Researcher: The target is small ribosomal subunit protein uS8 from Candidatus Roizmanbacteria: MSAHIDLAIRIKNGYLAQKDLIEGTYSRLNENIVAILKEEGYIKDFEVKTDKNKSTLAITLLYRDREPAVQNIKIHSRPGQRRYAKMEEVKSVRGGLGVALISTPKGVMTDRKSRAEKIGGEVLLSVW

The starting nanobody, numbered sequentially along its chain, is: QVQLVESGGGLVQAGGSLRLSCAASGFTSSIYAMAWFRRAPGKEREFVAAIRWSDGRTFYTDSVKGRFTISRDHAKNTVSLQMNSLRPEDTAVYYCATRFRGERVLYWGQGTRVTVSA

Predicted starting complex, target first:
């Protein structure tokens, strides 16, 4: 299972179960994803924890009055069926209520940043 | 305290129309967007339509395009959803939602029930 897919499933399931803290598999891609999710307000915080040369992501989920910051996550790009968007094809998610995370030559970024920098890439997932 | 007050739900026959309304009050931040979501029994809450507050730009889920129209009264902080050509699969509790600038977590109304009978 690709690292971003496993991360997305764990975050979605964590919110459905009303958890405060979840664990994600560490990878550089996943760290970049959760950094964007924190910046965009979809998670409260994250921390990289290393134990015996193995790293994991500790992810603190975000709620207001038991309402989760994330309503859903859609996985776009999968092994065997990668999803790409040219710069002119990068669209808003839910009228700006959500974001898409796009892997570009300049790194992982949101759909808004992708349009601002006029760069396309692999559409990993959407969050709203 | 932020409050979203929905109205306009009810029972209607297939092919009929309803107009939902939602007024926002008790906020100190600027409204970024208002939206309608719905939840059918046994299903996740799904996006229906949104309107960006500054310029009135609208967004719709595919299943309602051409049938539903979202609109705003900027002065009254009110969003409306005109629902035409209603189908039984439109039966759901409809929720008003608001995003304020500087916040990602949405504020929600209590919902108004729409039932479309065959």
């Amino acid at each position: 299972m690709s690292a971003h897919i496993d991360l997305a499933i764990r975050i979605k399931n964590g919110y459905l179960a009303q958890k405060d803290l979840i664990e994600g598999t560490y990878s550089r891609l996943n760290e970049n994803i959760v950094a964007i999710l924190k910046e965009e307000g979809y998670i409260k915080d994250f921390e990289v924890k290393t134990d015996k040369n193995k790293s994991t992501l500790a992810i603190t989920l975000l709620y207001r009055d038991r309402e989760p910051a994330v309503q859903n996550i859609k996985i776009h790009s999968r092994p065997g069926q990668r999803r790409y968007a040219k710069m002119e094809e990068v669209k808003s998610v839910r009228g700006g209520l959500g974001v898409a995370l796009i892997s570009t030559p300049k790194g992982v970024m949101t759909d808004r940043k992708s349009r601002a920098e006029k760069i396309g890439g692999e559409v990993l997932l959407s969050v709203w | 305290q932020v409050q979203l007050v929905e109205s306009g739900g009810g029972l209607v026959q297939a092919g009929g129309s309803l107009r939902l309304s939602c007024a926002a009050s008790g906020f100190t931040s600027s409204i970024y967007a208002m939206a309608w979501f719905r939840r059918a029994p046994g299903k996740e809450r799904e996006f229906v339509a949104a309107i960006r507050w500054s310029d009135g730009r609208t967004f719709y889920t595919d299943s309602v395009k051409g049938r539903f129209t979202i609109s705003r009264d900027h002065a009254k902080n009110t969003v409306s959803l005109q629902m035409n050509s209603l189908r039984p699969e439109d039966t759901a509790v409809y929720y008003c939602a608001t995003r304020f600038r500087g916040e990602r977590v949405l504020y929600w109304g209590q919902g108004t029930r729409v039932t479309v009978s065959a």

Modeller: Every structure and outcome here is a computed prediction, with no binding measurements behind it.

Researcher: The binder's Phe100, in CDR3, has no stable contact with the target. Is binding impaired by F100N?

Modeller: No, it's predicted to be preserved. Asn100 finds no lasting partner either, which probably explains why a small amide can replace the ring. The starting design remains the baseline.

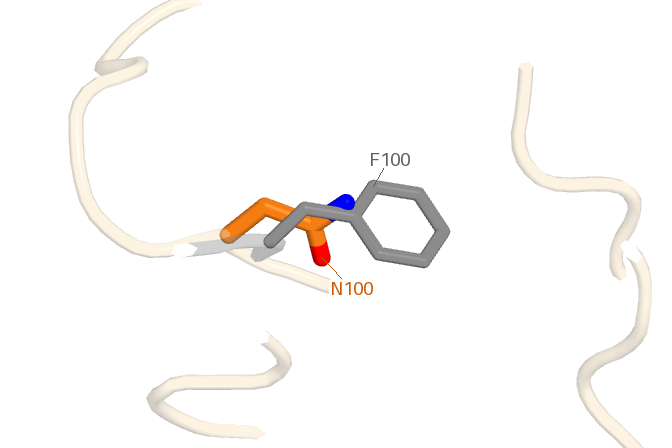
F100N, with the old side chain gray and the new one orange; target residues, blue in close-ups, are too distant to appear. Here and below, any dashes link polar atoms that lie close in one sampled model; the text counts only contacts that most of the models share.

Researcher: Arg52, in the binder's CDR2, also lacks a steady partner. How does R52N compare with the baseline?

Modeller: It probably outperforms it. Asn52 rests against the target's loop residue Gly95 and hydrogen bonds to its backbone. The binder's Ala35 and Phe59 also gain contacts with target Leu97 and Arg94, respectively. Glycine leaves its backbone accessible, and a short amide seems well suited to reach it. R52N is carried forward.

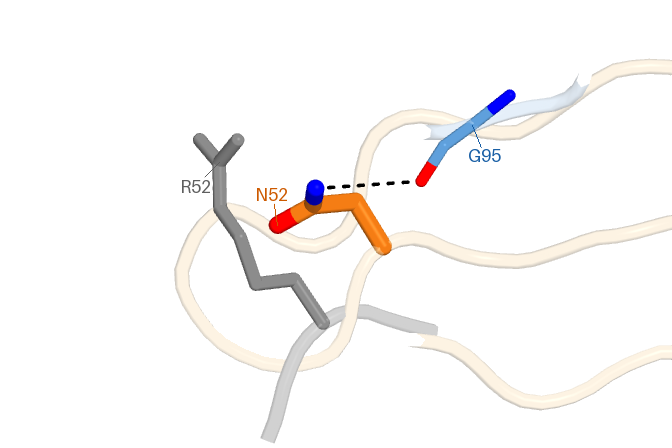
R52N beside the target's Gly95.

Researcher: Asn52 now holds target Gly95, while Phe59, also in CDR2, lies against target Arg94 and Gly95. Is N52D with F59M an improvement or a regression?

Modeller: A large predicted regression. No reliable arrangement of the complex emerges, so there are no new contacts to read. Aspartate lacks asparagine's side-chain hydrogen bond donor, and methionine lacks phenylalanine's flat face. Either could matter, but their effects can't be separated. Neither is kept.

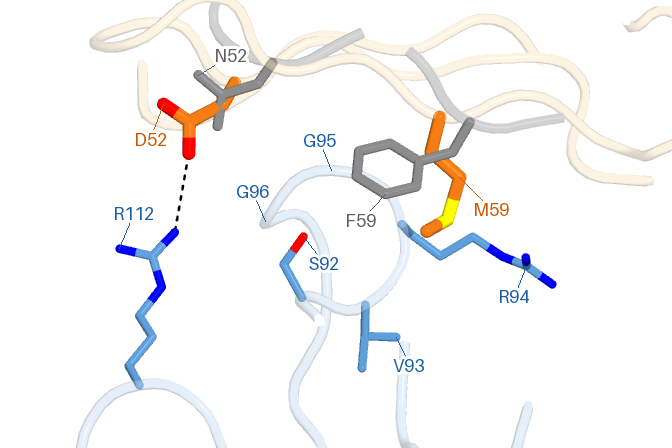
N52D and F59M, with the target's Ser92 to Gly96 and Arg112.

Researcher: Take F59D alone, replacing that same ring against target Arg94 and Gly95. What is the expected consequence for binding?

Modeller: Improvement, and a large one. Asp59 lies against target Arg94, forms a salt bridge with it and hydrogen bonds to its backbone. Pairing with that positive charge is the likely benefit. Meanwhile, target Arg112 loses a hydrogen bond from binder Tyr32 but is no longer close to the like charge of binder Arg99. F59D joins the baseline.

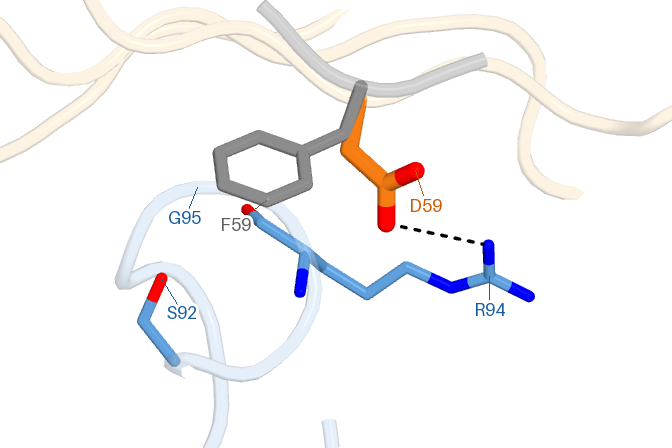
F59D with the target's Ser92, Arg94 and Gly95.

Researcher: In CDR3, Leu106 touches target Leu97 and hydrogen bonds through its backbone to target Arg64. Does L106I impair binding?

Modeller: Yes, the prediction is that it does. Ile106 still touches Leu97 but loses the bond to Arg64, and the binder shifts. Its Arg39 gains a salt bridge with target Glu67, while its Ala35 and Phe47 leave target Leu97. Branching next to the backbone may make isoleucine an awkward fit here. The baseline keeps leucine.

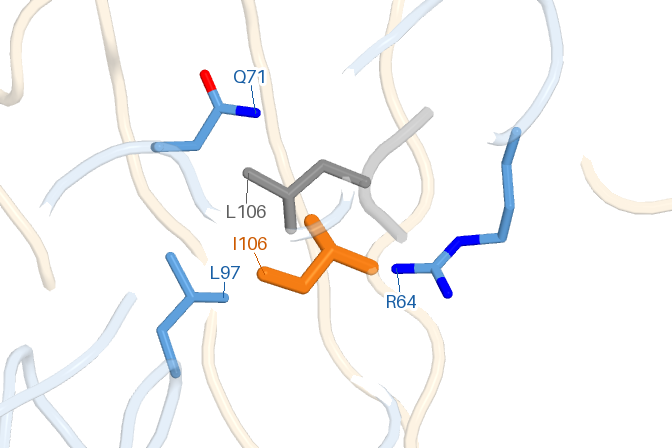
L106I with the target's Arg64, Gln71 and Leu97.

Researcher: Evaluate L106N, which replaces the same leucine contacting target Arg64 and Leu97.

Modeller: It probably beats the baseline. Asn106 stays against Leu97 and adds a hydrogen bond to its backbone. The binder resettles, with its Tyr32, Ala33 and Arg39 meeting target Arg112, Gly96 and Glu67, respectively, though some other contacts go. Isoleucine also loses the Arg64 bond and gains the Glu67 bridge, so asparagine's advantage plausibly comes from its amide reaching the target backbone. L106N is kept.

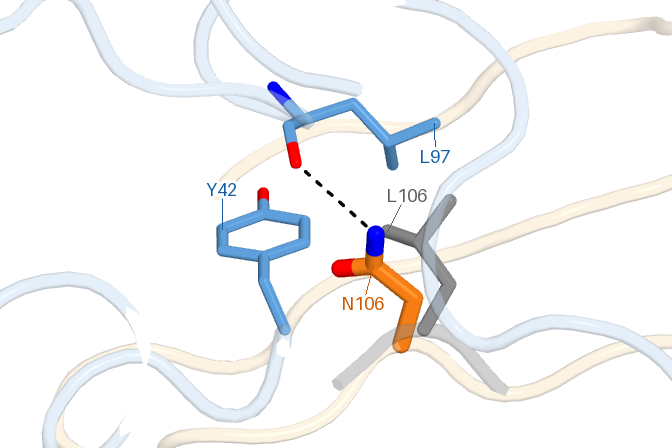
L106N near the target's Tyr42 and Leu97, with the old binder laid onto the new pose.

Researcher: Thr98, in CDR3, only grazes target Leu97. Is T98Y a step forward or back for binding?

Modeller: A step back, as modelled. Tyr98 makes no more of Leu97 than threonine does, despite its size. The contacts don't explain the decline, and the mutation is dropped.

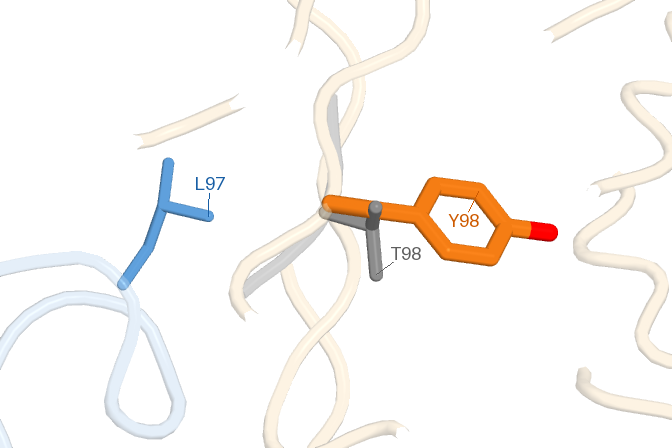
T98Y beside the target's Leu97.

Researcher: Ile51, in CDR2, just brushes target Gly95. Give me a verdict on the effect of I51H.

Modeller: Decline, in the prediction. His51 has no steady target contact, and the neighbouring binder residue Ala50 loses its contact with target Arg94. Isoleucine here usually faces into the nanobody's core, so a polar ring may disturb the support for CDR2. Ile51 stays.

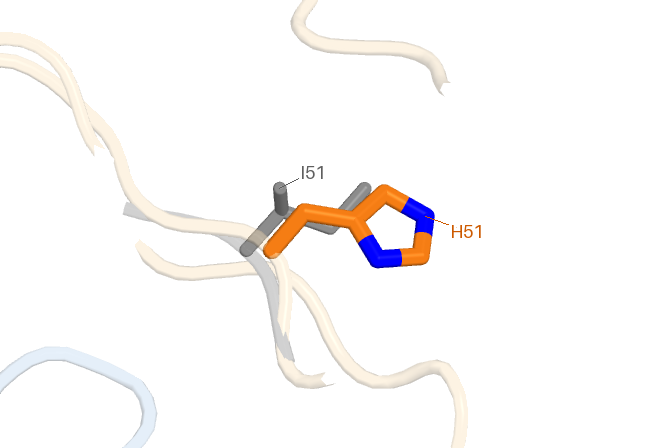
I51H, with no target residue near enough to draw.

Researcher: Arg104, in CDR3, lies against the target's helix residues Glu39 and Glu40 and forms salt bridges with both. Is binding impaired by R104L?

Modeller: Yes, it's predicted to be severely impaired. Leu104 scarcely reaches target Glu39, Glu40 and Gly41. A purely hydrocarbon side chain offers this acidic patch neither charge nor hydrogen bonds, which is the likely problem. The baseline is unchanged.

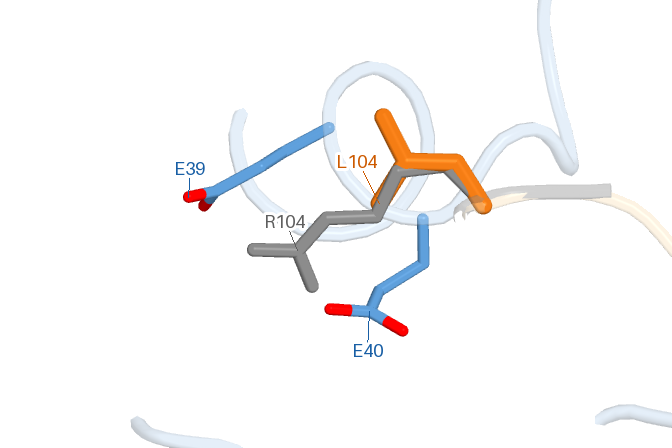
R104L with the target's Glu39 and Glu40.

Researcher: The binder's Asn52 bonds to the backbone of target Gly95, and its Asn106 to that of target Leu97. How does restoring the starting residues with N52R and N106L compare with the baseline?

Modeller: It probably underperforms. Both bonds disappear, and Arg52 sits near the like charge of target Arg112. The binder shifts: Leu106 regains its backbone bond to target Arg64, but binder Tyr32, Ala33 and Ala35 lose contacts. This fits the earlier gain from each asparagine, although the loss can't be divided between them. Both asparagines stay.

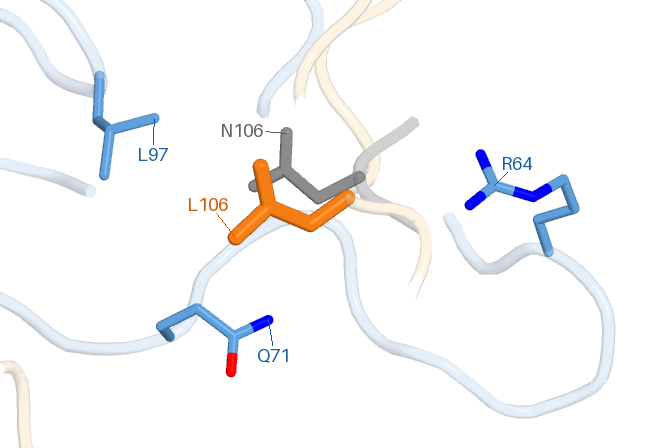
N106L with the target's Arg64, Gln71 and Leu97, the old binder laid onto the new pose.

Researcher: Arg99, in CDR3, forms a salt bridge with target Glu40 and bonds to its backbone. On the target it also hydrogen bonds to Tyr42, touches Leu97 and lies near the positive Arg112. Is R99Y an improvement or a regression?

Modeller: A major regression is predicted, and the binder can't be placed with confidence. Tyrosine removes the like-charge pairing, but it can't form the salt bridge, and its rigid ring probably can't reproduce arginine's hydrogen bonds. Arg99 is retained.

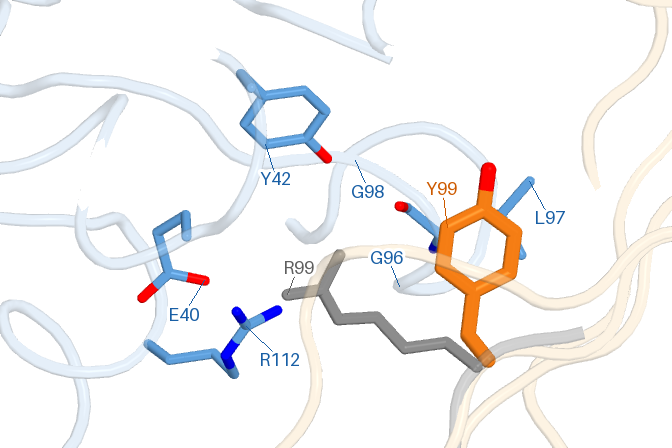
R99Y laid onto the earlier design's pose, with target residues including Glu40, Tyr42, Leu97 and Arg112.

Researcher: Ala50, in CDR2, sits against target Arg94. Sum up the binding consequence of A50Y.

Modeller: Decline, predicted to be steep. The complex has no dependable geometry. My inference is that a space suited to a methyl group can't take a tyrosine ring, which might also crowd Arg94 away from the binder's Asp59. Alanine stays.

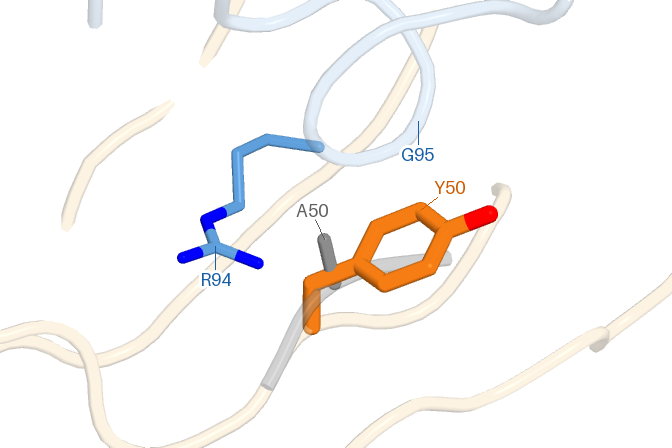
A50Y with the target's Arg94 and Gly95.

Researcher: Return to the binder's Arg104 and its salt bridges with target Glu39 and Glu40. Does R104Q impair binding?

Modeller: No, it's expected to hold about level. Gln104 rests against Glu40 with neither salt bridge, so positive charge appears dispensable here. Given how badly leucine fares, what seems to matter is a polar side chain compatible with the acidic surface. With no clear gain, the baseline keeps arginine.

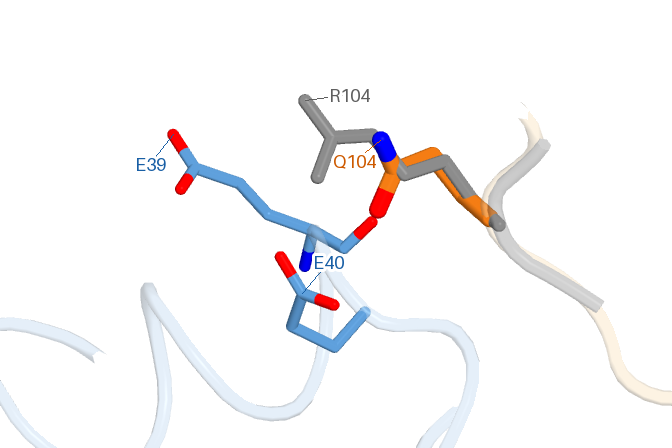
R104Q with the target's Glu39 and Glu40.

Researcher: Evaluate R99W, again replacing the binder arginine that contacts target Glu40, Tyr42 and Leu97.

Modeller: It probably falls far below the baseline, and no trustworthy bound arrangement appears. Like tyrosine, tryptophan is bulky and uncharged. Both results suggest that arginine's charge, reach or flexibility matters, though two aromatic replacements can't tell us which. R99W is discarded.

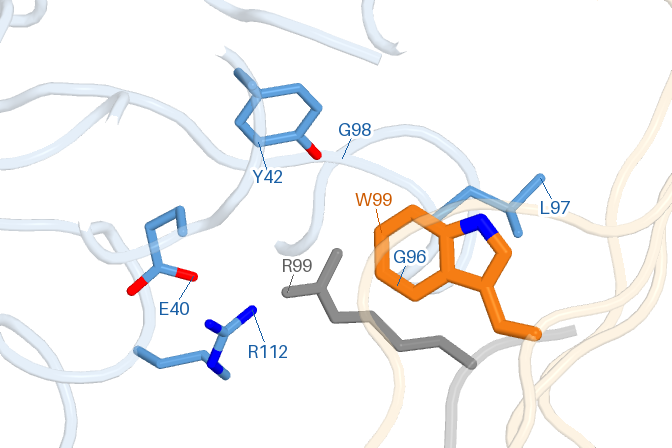
R99W laid onto the earlier design's pose, with target residues including Glu40, Tyr42, Leu97 and Arg112.

Researcher: Ala35, in CDR1, touches target Leu97. Is A35I a gain or a loss for binding?

Modeller: A large computed loss. Ile35 still touches Leu97, but the binder moves. Its Tyr32 leaves target Arg112 and gains contacts at Gly96 and Leu97, and its Phe47 meets target Trp128. Its Ala33 loses target Gly96, and its Phe37 loses target Gln71. The extra bulk probably keeps Leu97 from seating as before. Ala35 remains.

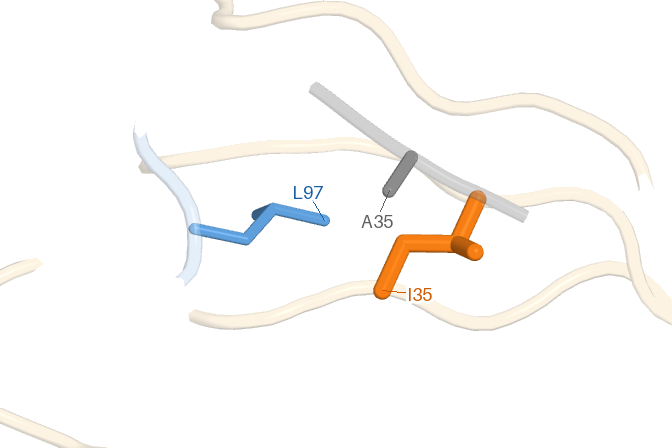
A35I beside the target's Leu97.

Researcher: Tyr32, in CDR1, lies against target Gly96 and Arg112, while binder Arg104 bridges to target Glu39 and Glu40. What do Y32E and R104H do together?

Modeller: Improvement, by prediction. Glu32 keeps only the Gly96 contact. His104 touches both target glutamates and hydrogen bonds to the backbone of Glu39, and binder Ala33 gains target Gly95. Histidine fits the apparent preference for polarity at 104. Glutamate might suit the positive surroundings of Arg112, but no salt bridge appears. Neither mutation can be credited alone, and both are kept.

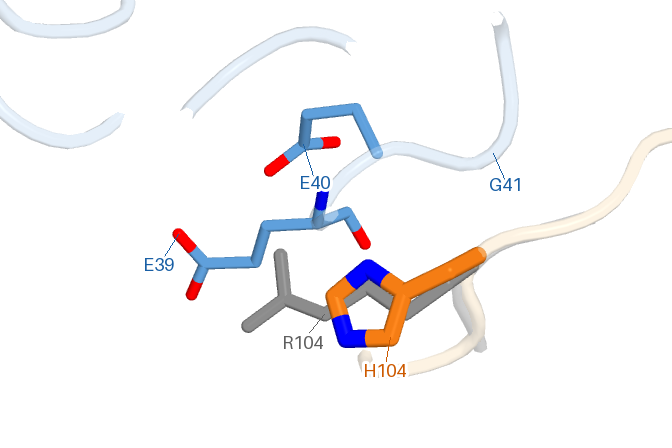
R104H with the target's Glu39, Glu40 and Gly41.

Researcher: Which design comes out best overall?

Modeller: The one carrying Y32E, R52N, F59D, R104H and L106N. It is predicted to be far better than the start, with a confidently modelled interface: QVQLVESGGGLVQAGGSLRLSCAASGFTSSIEAMAWFRRAPGKEREFVAAINWSDGRTDYTDSVKGRFTISRDHAKNTVSLQMNSLRPEDTAVYYCATRFRGEHVNYWGQGTRVTVSA

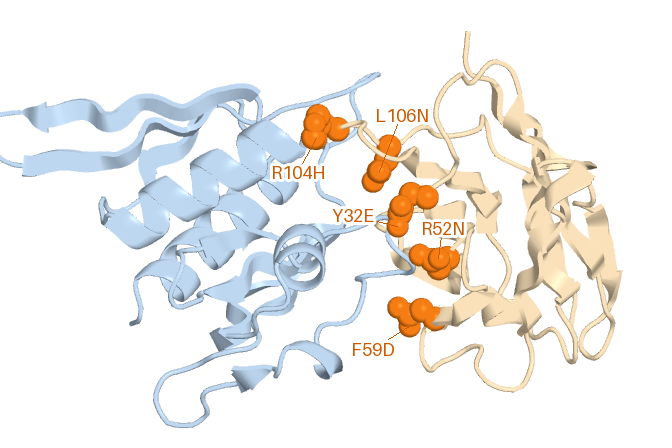
The whole final complex, with the target pale blue, the binder pale orange and the side chains that differ from the start as orange spheres.

Researcher: What does this target want from a binder?

Modeller: The predictions favor a close fit around the target's loop from Arg94 to Leu97. That means aspartate at binder position 59 to pair with Arg94, and asparagines at 52 and 106 to bond to the loop's backbone. Small residues at binder positions 35 and 50 appear to leave room for the loop's side chains.

Facing target Glu39 and Glu40, they favor arginine at binder position 99 and a polar residue at 104: arginine, glutamine or, at least alongside Glu32, histidine. The binder's framework completes the modelled interface, with Arg39 and Arg45 pairing with target Glu67, and Phe37 and Trp108 meeting target Gln71, though no design tests those positions.

On the binder, the predictions argue against added bulk at 35 or 50, aromatic rings at 99 and leucine at 104. Less strongly, they disfavor histidine at 51, tyrosine at 98 and isoleucine at 106.